# Side-chain edits in a minibinder for SecB

How can a small protein cover an exposed strand edge and the helices beside it at the same time? The strand offers backbone hydrogen bonds, while the surrounding surface mixes charged, polar and hydrophobic side chains, each with its own preferred partners. This is the problem posed by the preprotein translocase subunit SecB from Comamonadaceae.

Target sequence: MSALTVHRPVLRSFRVLACQGDNRGEAAGVAMRLDFQQEIEFGLAVPEVAGAPLMVGVKIKLETVATNHNDASDVARYSSEYEARFYYPAGVTEDAVAPLLDDHDYQYALIAQAYPLAMTHLRRELQAMGLDARELPLGLP

Starting minibinder, 76 residues: GYEWRPRPGSKRPPFYYRYRMTNSFEYDPDDGGKPTPLPNGKVEVDADEDMSPEEVERSLEAMRRFRRDFLATLRR

Folding the sequences together gives this model.
């Protein structure tokens, strides 16, 4: 089915829902292992108010653990959760878009817009924790 | 407000898929401080009781592709 050109929602909102960081050990001059766990949820929401547009939500949860590579000791931990909201034009119905939401290329096109925003925030937060995230391959265009 | 819609036939809230990915990097100040991706990353889908094995496999393939494209973009 090639209905992608008919109904594609527009990113209108991106929010940091929660974040928490803990520095646990020395980071300067330390060889580190960085482990990221990423959880992505994708879903449809209908408005409670008549006439408001349909919305697709992308929620991204990130868990970051930095350990000293040489002795496996904790250096830092950071967790964060993000929400992106994409809105359809007024009048687009749930029946028209529901088949599209199972299409993984359709999902990918939306997630790929939200994910770089989450990664940009993560990089800034890791830099604030002293992890020199400028060189981390988390920045997207 | 908004009300989330489950996938048709699913008891899970909302009309969604849940994906999990892991990525690991090694940061070594002796290499100029640039992180190096490790090859042991994983992609998982959180299969609910309503997903068929075929749906699960299609979801995993899509997320493996996403992970590869993402990592390729990051190396620029």
């Amino acid at each position: 089915m090639s209905a992608l050109t008919v109904h594609r929602p527009v990113l209108r909102s991106f929010r940091v829902l929660a974040c928490q960081g803990d520095n646990r050990g020395e980071a300067a001059g330390v060889a580190m292992r960085l482990d990221f766990q990423q959880e992505i949820e994708f879903g449809l929401a209908v408005p409670e108010v008549a006439g408001a547009p349909l919305m697709v939500g992308v929620k991204i949860k990130l868990e970051t653990v930095a350990t000293n590579h040489n002795d496996a000791s904790d250096v830092a931990r950071y967790s964060s959760e993000y929400e992106a909201r994409f809105y359809y034009p007024a009048g687009v119905t749930e029946d028209a878009v529901a088949p599209l939401l199972d299409d993984h290329d359709y999902q990918y096109a939306l997630i790929a817009q939200a994910y770089p925003l989450a990664m940009t925030h993560l990089r800034r937060e890791l830099q604030a924790m002293g992890l020199d995230a400028r060189e981390l391959p988390l920045g997207l265009p | 407000g908004y009300e989330w819609r489950p996938r048709p036939g699913s008891k899970r809230p909302p009309f969604y898929y849940r994906y999990r990915m892991t990525n690991s990097f090694e940061y070594d100040p002796d290499d100029g401080g640039k992180p190096t991706p490790l090859p042991n990353g994983k992609v998982e889908v959180d299969a609910d009781e309503d997903m068929s094995p075929e749906e699960v496999e299609r979801s995993l393939e899509a997320m493996r592709r996403f992970r590869r494209d993402f990592l390729a973009t990051l190396r620029r």

Every structure and binding effect described here is predicted by computation, not measured. Each trial makes one edit to the baseline, the best binder so far, and the edit is carried forward only if it ranks better.

1. What does Y27->R do at the end of the binder's second strand? It is predicted to be neutral. Both residues make a backbone hydrogen bond with target M32. Arginine gives up tyrosine's packing against M32 and forms a salt bridge and hydrogen bond with target D132, while binder L74 loses touch with target P137. The gains and losses appear to cancel.

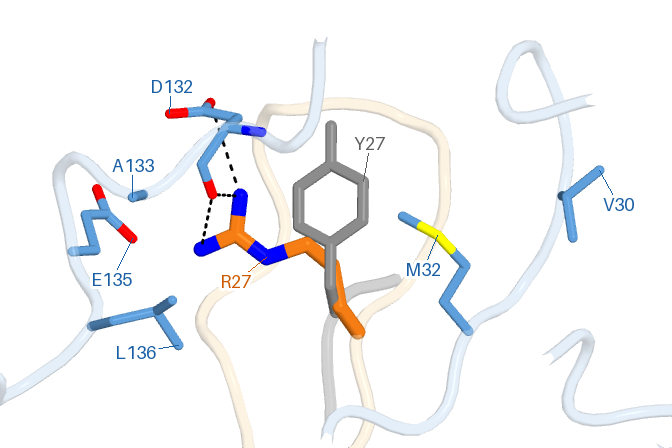
Y27->R is shown with the old side chain in gray, the new one in orange, and target residues including M32 and D132 in blue. These views use one predicted model apiece and draw its polar contacts as dashes; some don't hold up in repeat predictions, and the text doesn't count them.

2. Does adding a hydroxyl in a binder loop, F15->Y, matter? The design ranks about the same. Phenylalanine only grazes target F42, and tyrosine only grazes target L44, L101 and D102, so neither ring seems to contribute much.

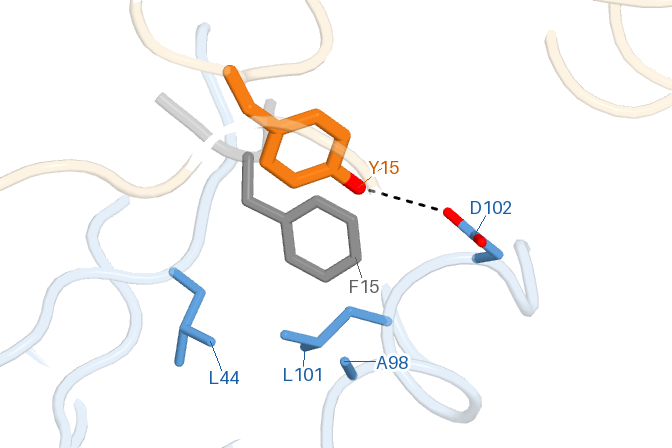
F15->Y is shown with target L44, L101 and D102.

3. How does a larger ring in the binder's helix, F70->W, fare? It is predicted to strengthen binding and joins the baseline. Phenylalanine rests against target Y115, M119 and L140. Tryptophan keeps the first two, adds target Q38, P137 and G139, and hydrogen-bonds to the backbone of P137. Its broader ring probably fills the space better, and its NH is a donor that phenylalanine lacks.

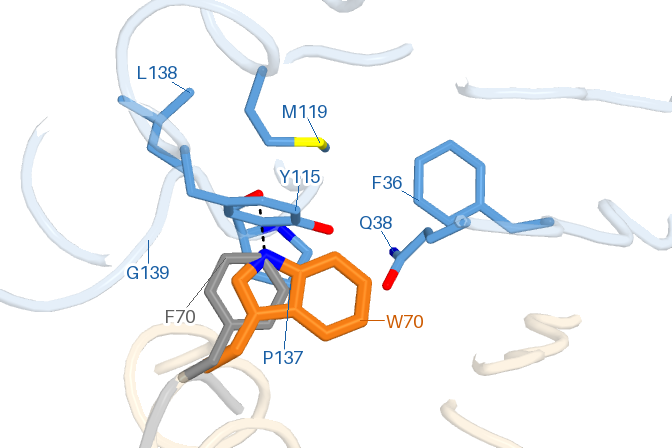
F70->W is shown among target Q38, Y115, M119 and P137.

4. What follows from reversing a charge on the second strand with R20->E? The edit is predicted to be deleterious. Arginine lies against target E39 and forms a salt bridge with it. Glutamate puts a negative charge beside that same carboxylate, likely turning attraction into repulsion.

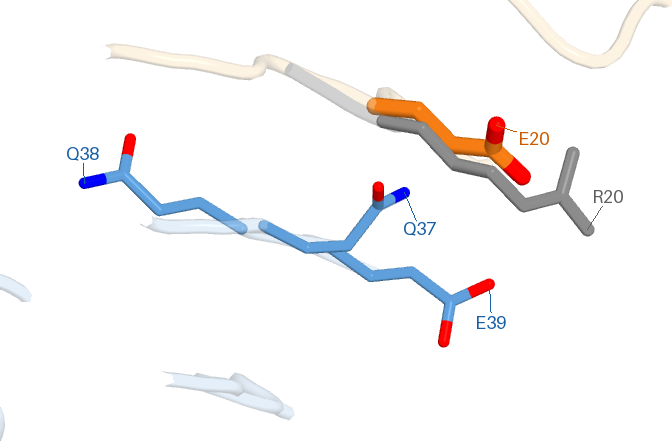
R20->E is shown beside target Q37, Q38 and E39.

5. What does Y27->R do now that the binder carries W70? This time it ranks worse. Tyrosine here contacts target L34, which arginine leaves for target D132, making a hydrogen bond but not the salt bridge of trial 1. That may be a poorer exchange, though the contacts do not settle why the two trials differ.

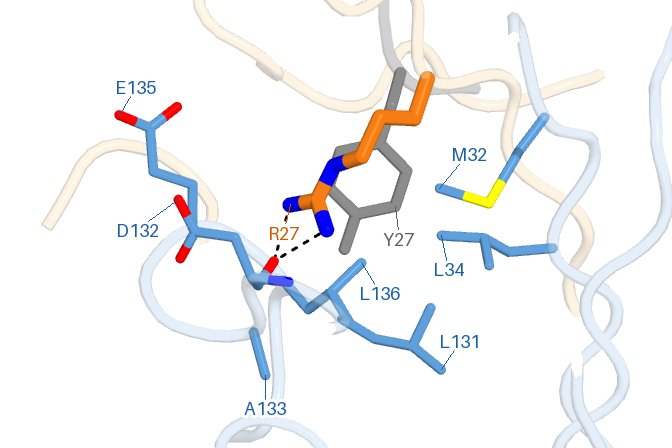
Y27->R is shown with target M32, L34 and D132.

6. Can a flexible chain stand in for a ring in the helix, as in F66->M? The swap is predicted to weaken binding. Phenylalanine touches target Y108, I111, Y115 and L140, and methionine keeps all but Y115. Nearby, binder W70 gains a hydrogen bond to Y115 but loses contact with target Q38. A rigid, flat ring seems to suit this tyrosine-lined patch better.

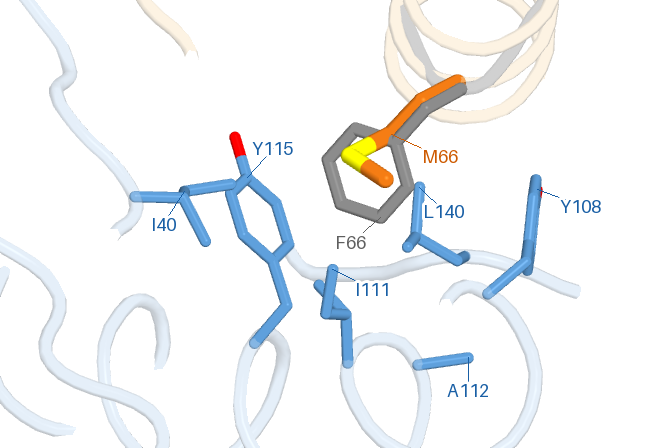
F66->M is shown among target Y108, I111, Y115 and L140.

7. What happens when N23->R puts a long, charged side chain midway along the second strand? The design ranks far worse. Asparagine pairs through its backbone with target F36, but with arginine the binder cannot be placed reliably on the target. Crowding or a poorly accommodated charge is plausible, although there are no dependable contacts to judge from.

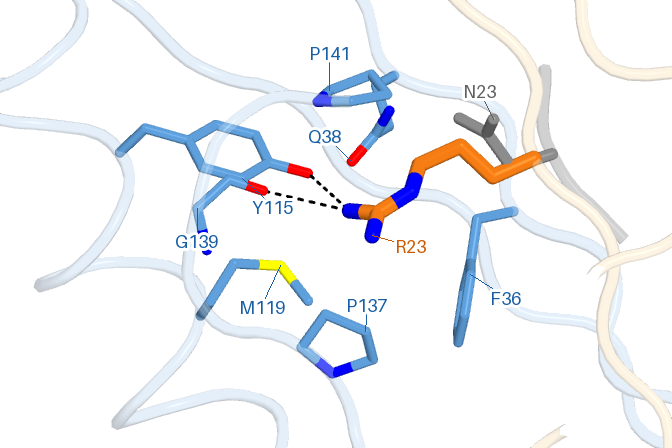
N23->R is shown with target F36, Q38, Y115 and M119.

8. What comes of removing a side chain early in that strand with Y17->G? Binding is predicted to weaken. Glycine keeps the backbone bond with target F42 but loses tyrosine's hydrogen bond to target D102 and its packing against target Q107. Those losses probably matter, and glycine may also loosen the strand.

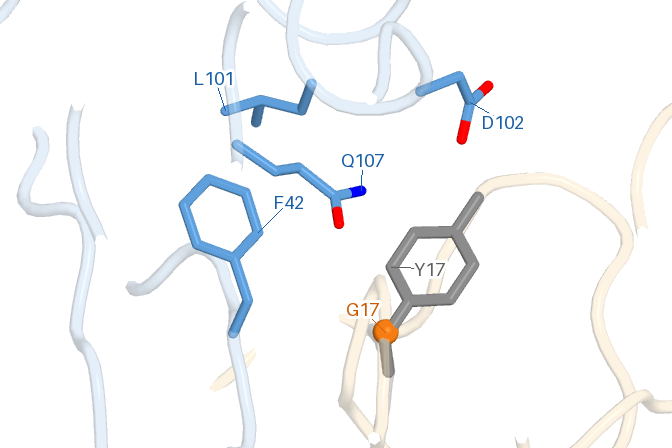
Y17->G is shown with target F42, D102 and Q107.

9. Does the polar swap T22->N on the same strand make a difference? It is predicted to be neutral. Threonine has only glancing contact with target F36 and Q37, and asparagine is similarly peripheral, so there seems little to gain or lose.

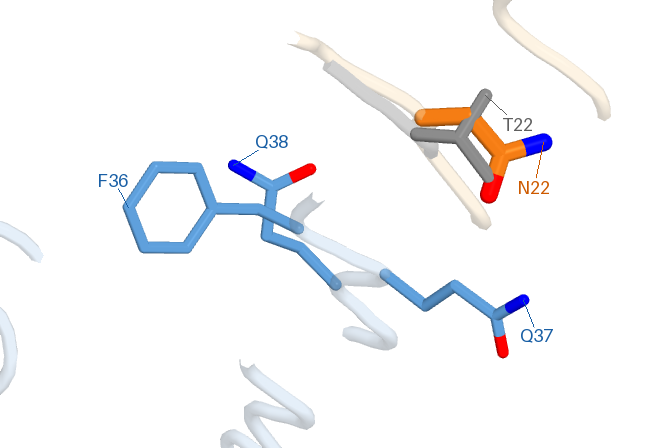
T22->N is shown beside target F36, Q37 and Q38.

10. How is an added hydroxyl received further along, in F25->Y? The variant ranks worse. The backbone bond with target L34 and contact with target P137 persist, while the ring trades target L136 for F36. Binder W70 also loses its hydrogen bond to P137 and its contact with target Q38, suggesting that the hydroxyl disturbs a region the two binder rings share.

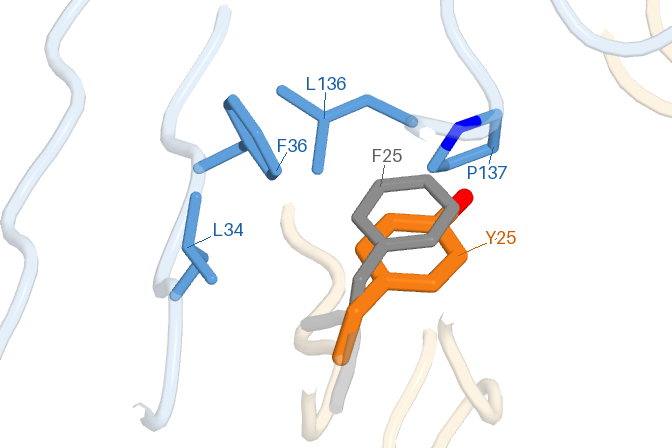
F25->Y is shown among target L34, F36, L136 and P137.

11. What if W4->G strips the large ring from the binder's first strand? The ranking is essentially unchanged. Tryptophan covers target G43, L44, A45, M55 and G57, whereas glycine hardly reaches L44 and A45. The contacts do not explain why so much packing can go at no evident cost.

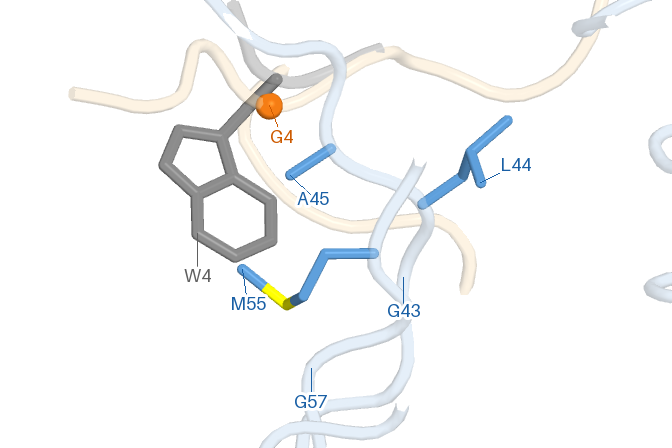
W4->G is shown with target G43, L44, A45, M55 and G57.

12. How does a branched aliphatic residue do on the second strand, in Y19->I? It is predicted to weaken binding greatly. Backbone pairing with target I40 survives, but isoleucine cannot make tyrosine's hydrogen bond to target Q107. In the binder's helix, S59 loses its bond to target H104, and W70 loses contact with target Q38 and M119. Tyrosine may therefore help seat the helix as well.

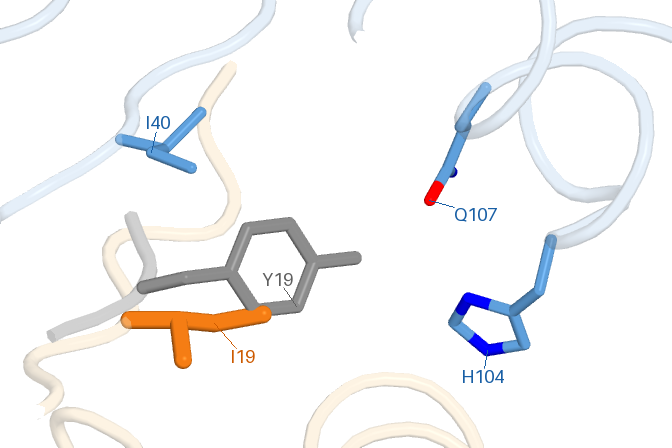
Y19->I is shown with target I40, H104 and Q107.

13. What about an uncharged replacement at binder position 23, N23->M? It ranks worse. Methionine retains the backbone bond with target F36 and adds packing against it, so the contacts alone do not account for the result. Taken with trial 7, it suggests that this position suits a compact polar residue better than a long one.

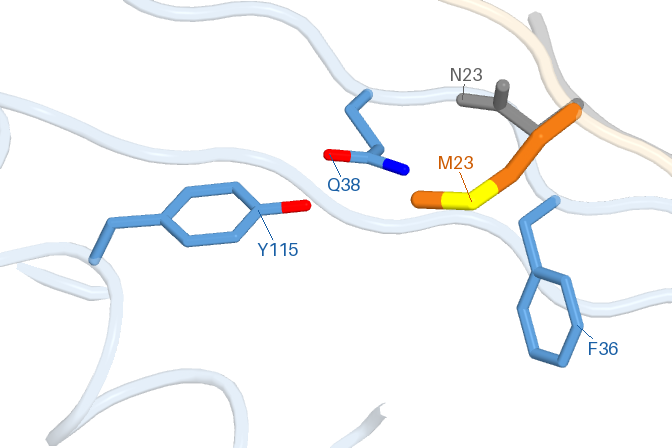
N23->M is shown with target F36, Q38 and Y115.

14. What does shortening an acid on the second strand, E26->D, change? The predicted effect is neutral. Aspartate keeps the hydrogen bond to target H69, loses glutamate's packing against it, and gains a salt bridge with target R33. The trade looks about even.

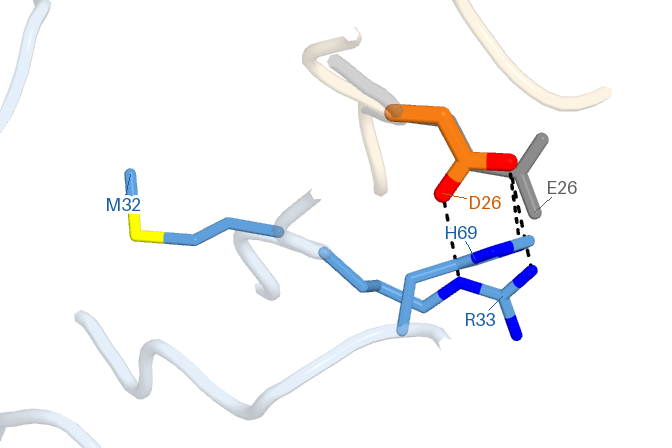
E26->D is shown with target M32, R33 and H69.

15. How does P35->L fare on the binder's third strand? It is predicted to be beneficial and is carried forward alongside W70. In the baseline, proline rests against target E135 alone. Leucine also reaches target L136, and its backbone hydrogen-bonds to E135. Proline has no backbone NH, so the gain may come from freeing the backbone as well as from added hydrophobic contact, despite binder F25 losing touch with target P137.

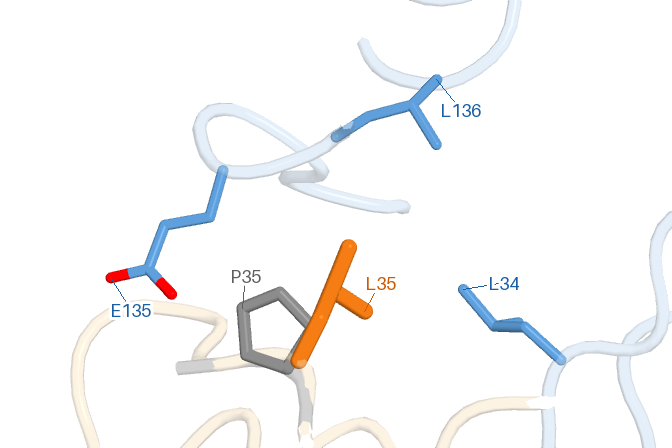
P35->L is shown with target L34, E135 and L136.

16. What is the effect of lengthening a helix side chain with A62->M? The design ranks better and becomes the baseline. Alanine reaches only target H104, while methionine spans both H104 and Y108. A flexible, nonpolar chain can lie along these rings, which likely explains the gain. Binder N23 also picks up a hydrogen bond to target Q38.

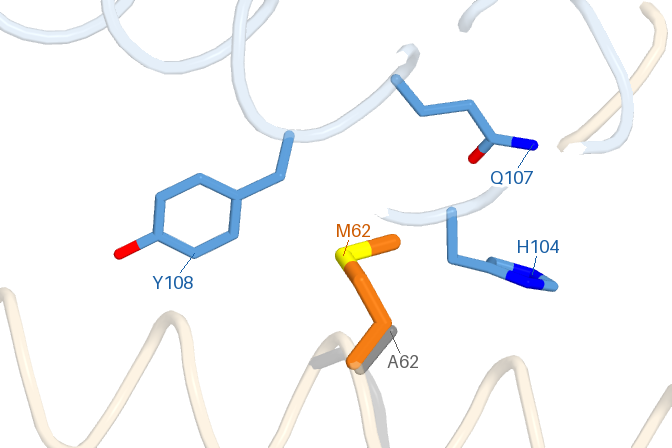
A62->M is shown with target H104, Q107 and Y108.

17. Can a polar amide replace the strand tyrosine in Y19->Q? The edit is predicted to be deleterious. Glutamine keeps the backbone bond with target I40 and lies against it, but the hydrogen bond to target Q107 disappears. So do those from binder Y17 to target D102 and binder N23 to target Q38. As with isoleucine, the likely loss is a rigid ring that holds a hydroxyl within reach of Q107.

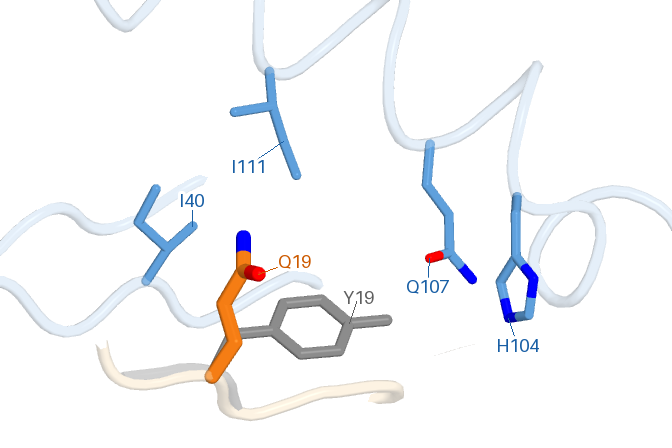
Y19->Q is shown with target I40, H104, Q107 and I111.

18. What happens when R65->F exchanges a charge for a ring in the helix? It is predicted to weaken binding. Both side chains lie against target Y108, but only arginine forms a salt bridge with target D105. Phenylalanine apparently offers nothing to make up for that charge pair.

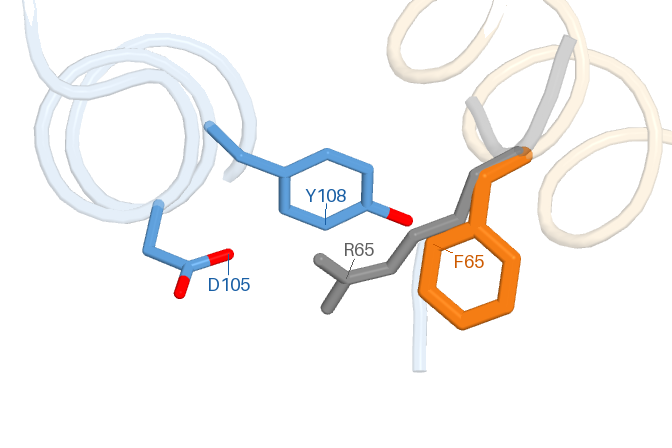
R65->F is shown beside target D105 and Y108.

19. How does an aliphatic residue do at the end of the second strand, in Y27->L? It ranks level with the baseline. Leucine keeps the backbone bond and packing with target M32 but loses target L34 and D132. Elsewhere, binder F25 regains target P137 and binder T73 bonds to the backbone of target L138 and G139, which may compensate.

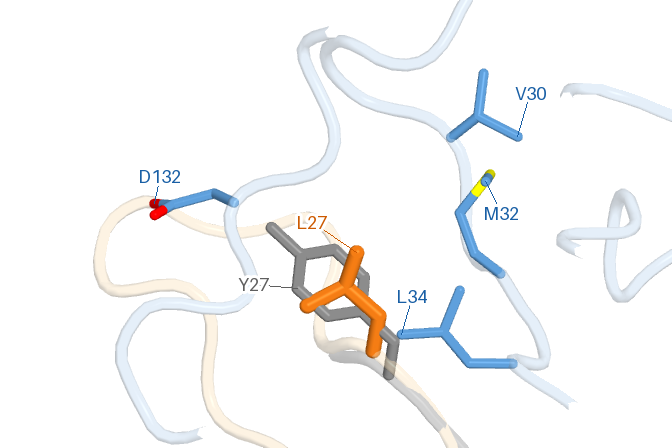
Y27->L is shown with target V30, M32, L34 and D132.

The best design overall carries P35->L/A62->M/F70->W. It ranks far better than the start, and its interface is predicted with confidence.

Final sequence: GYEWRPRPGSKRPPFYYRYRMTNSFEYDPDDGGKLTPLPNGKVEVDADEDMSPEEVERSLEMMRRFRRDWLATLRR

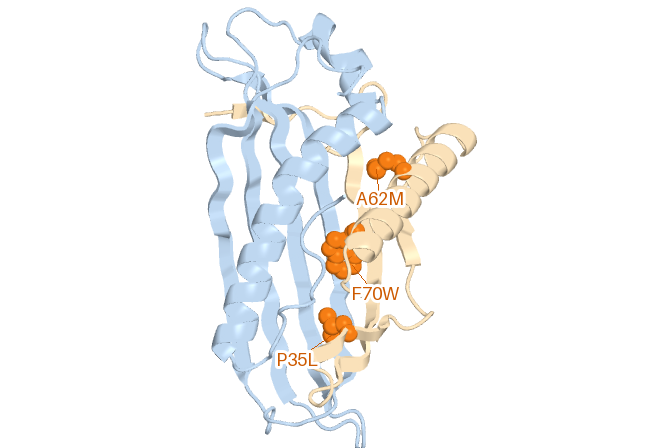
The final complex is shown with the target in pale blue, the binder in pale orange, and the side chains changed by P35->L/A62->M/F70->W as orange spheres.

What, then, does this target want from a binder? The predictions favor strands that pair with the target's backbone along the stretch from M32 to E48, with side chains matched to their neighbors. These include binder Y17 and Y19 for hydrogen bonds to target D102 and Q107, a positive residue at binder position 20 opposite target E39, a compact asparagine at binder position 23 and phenylalanine at 25. At binder position 35, they prefer leucine to proline against target E135 and L136.

On the binder's helix, they favor methionine at 62 across target H104 and Y108, arginine at 65 for target D105, and aromatic rings at 66 and 70 around target Y115, with tryptophan at 70 also bonding to the backbone of target P137. Binder positions 4, 15, 22 and 26 tolerate the edits tried, and 27 accepts leucine, while arginine there is neutral or worse depending on the baseline. The predictions disfavor glycine at 17, an acid at 20, a hydroxyl on the ring at 25, and loss of the charge at 65 or the ring at 66. They go most strongly against isoleucine at 19 and arginine at 23.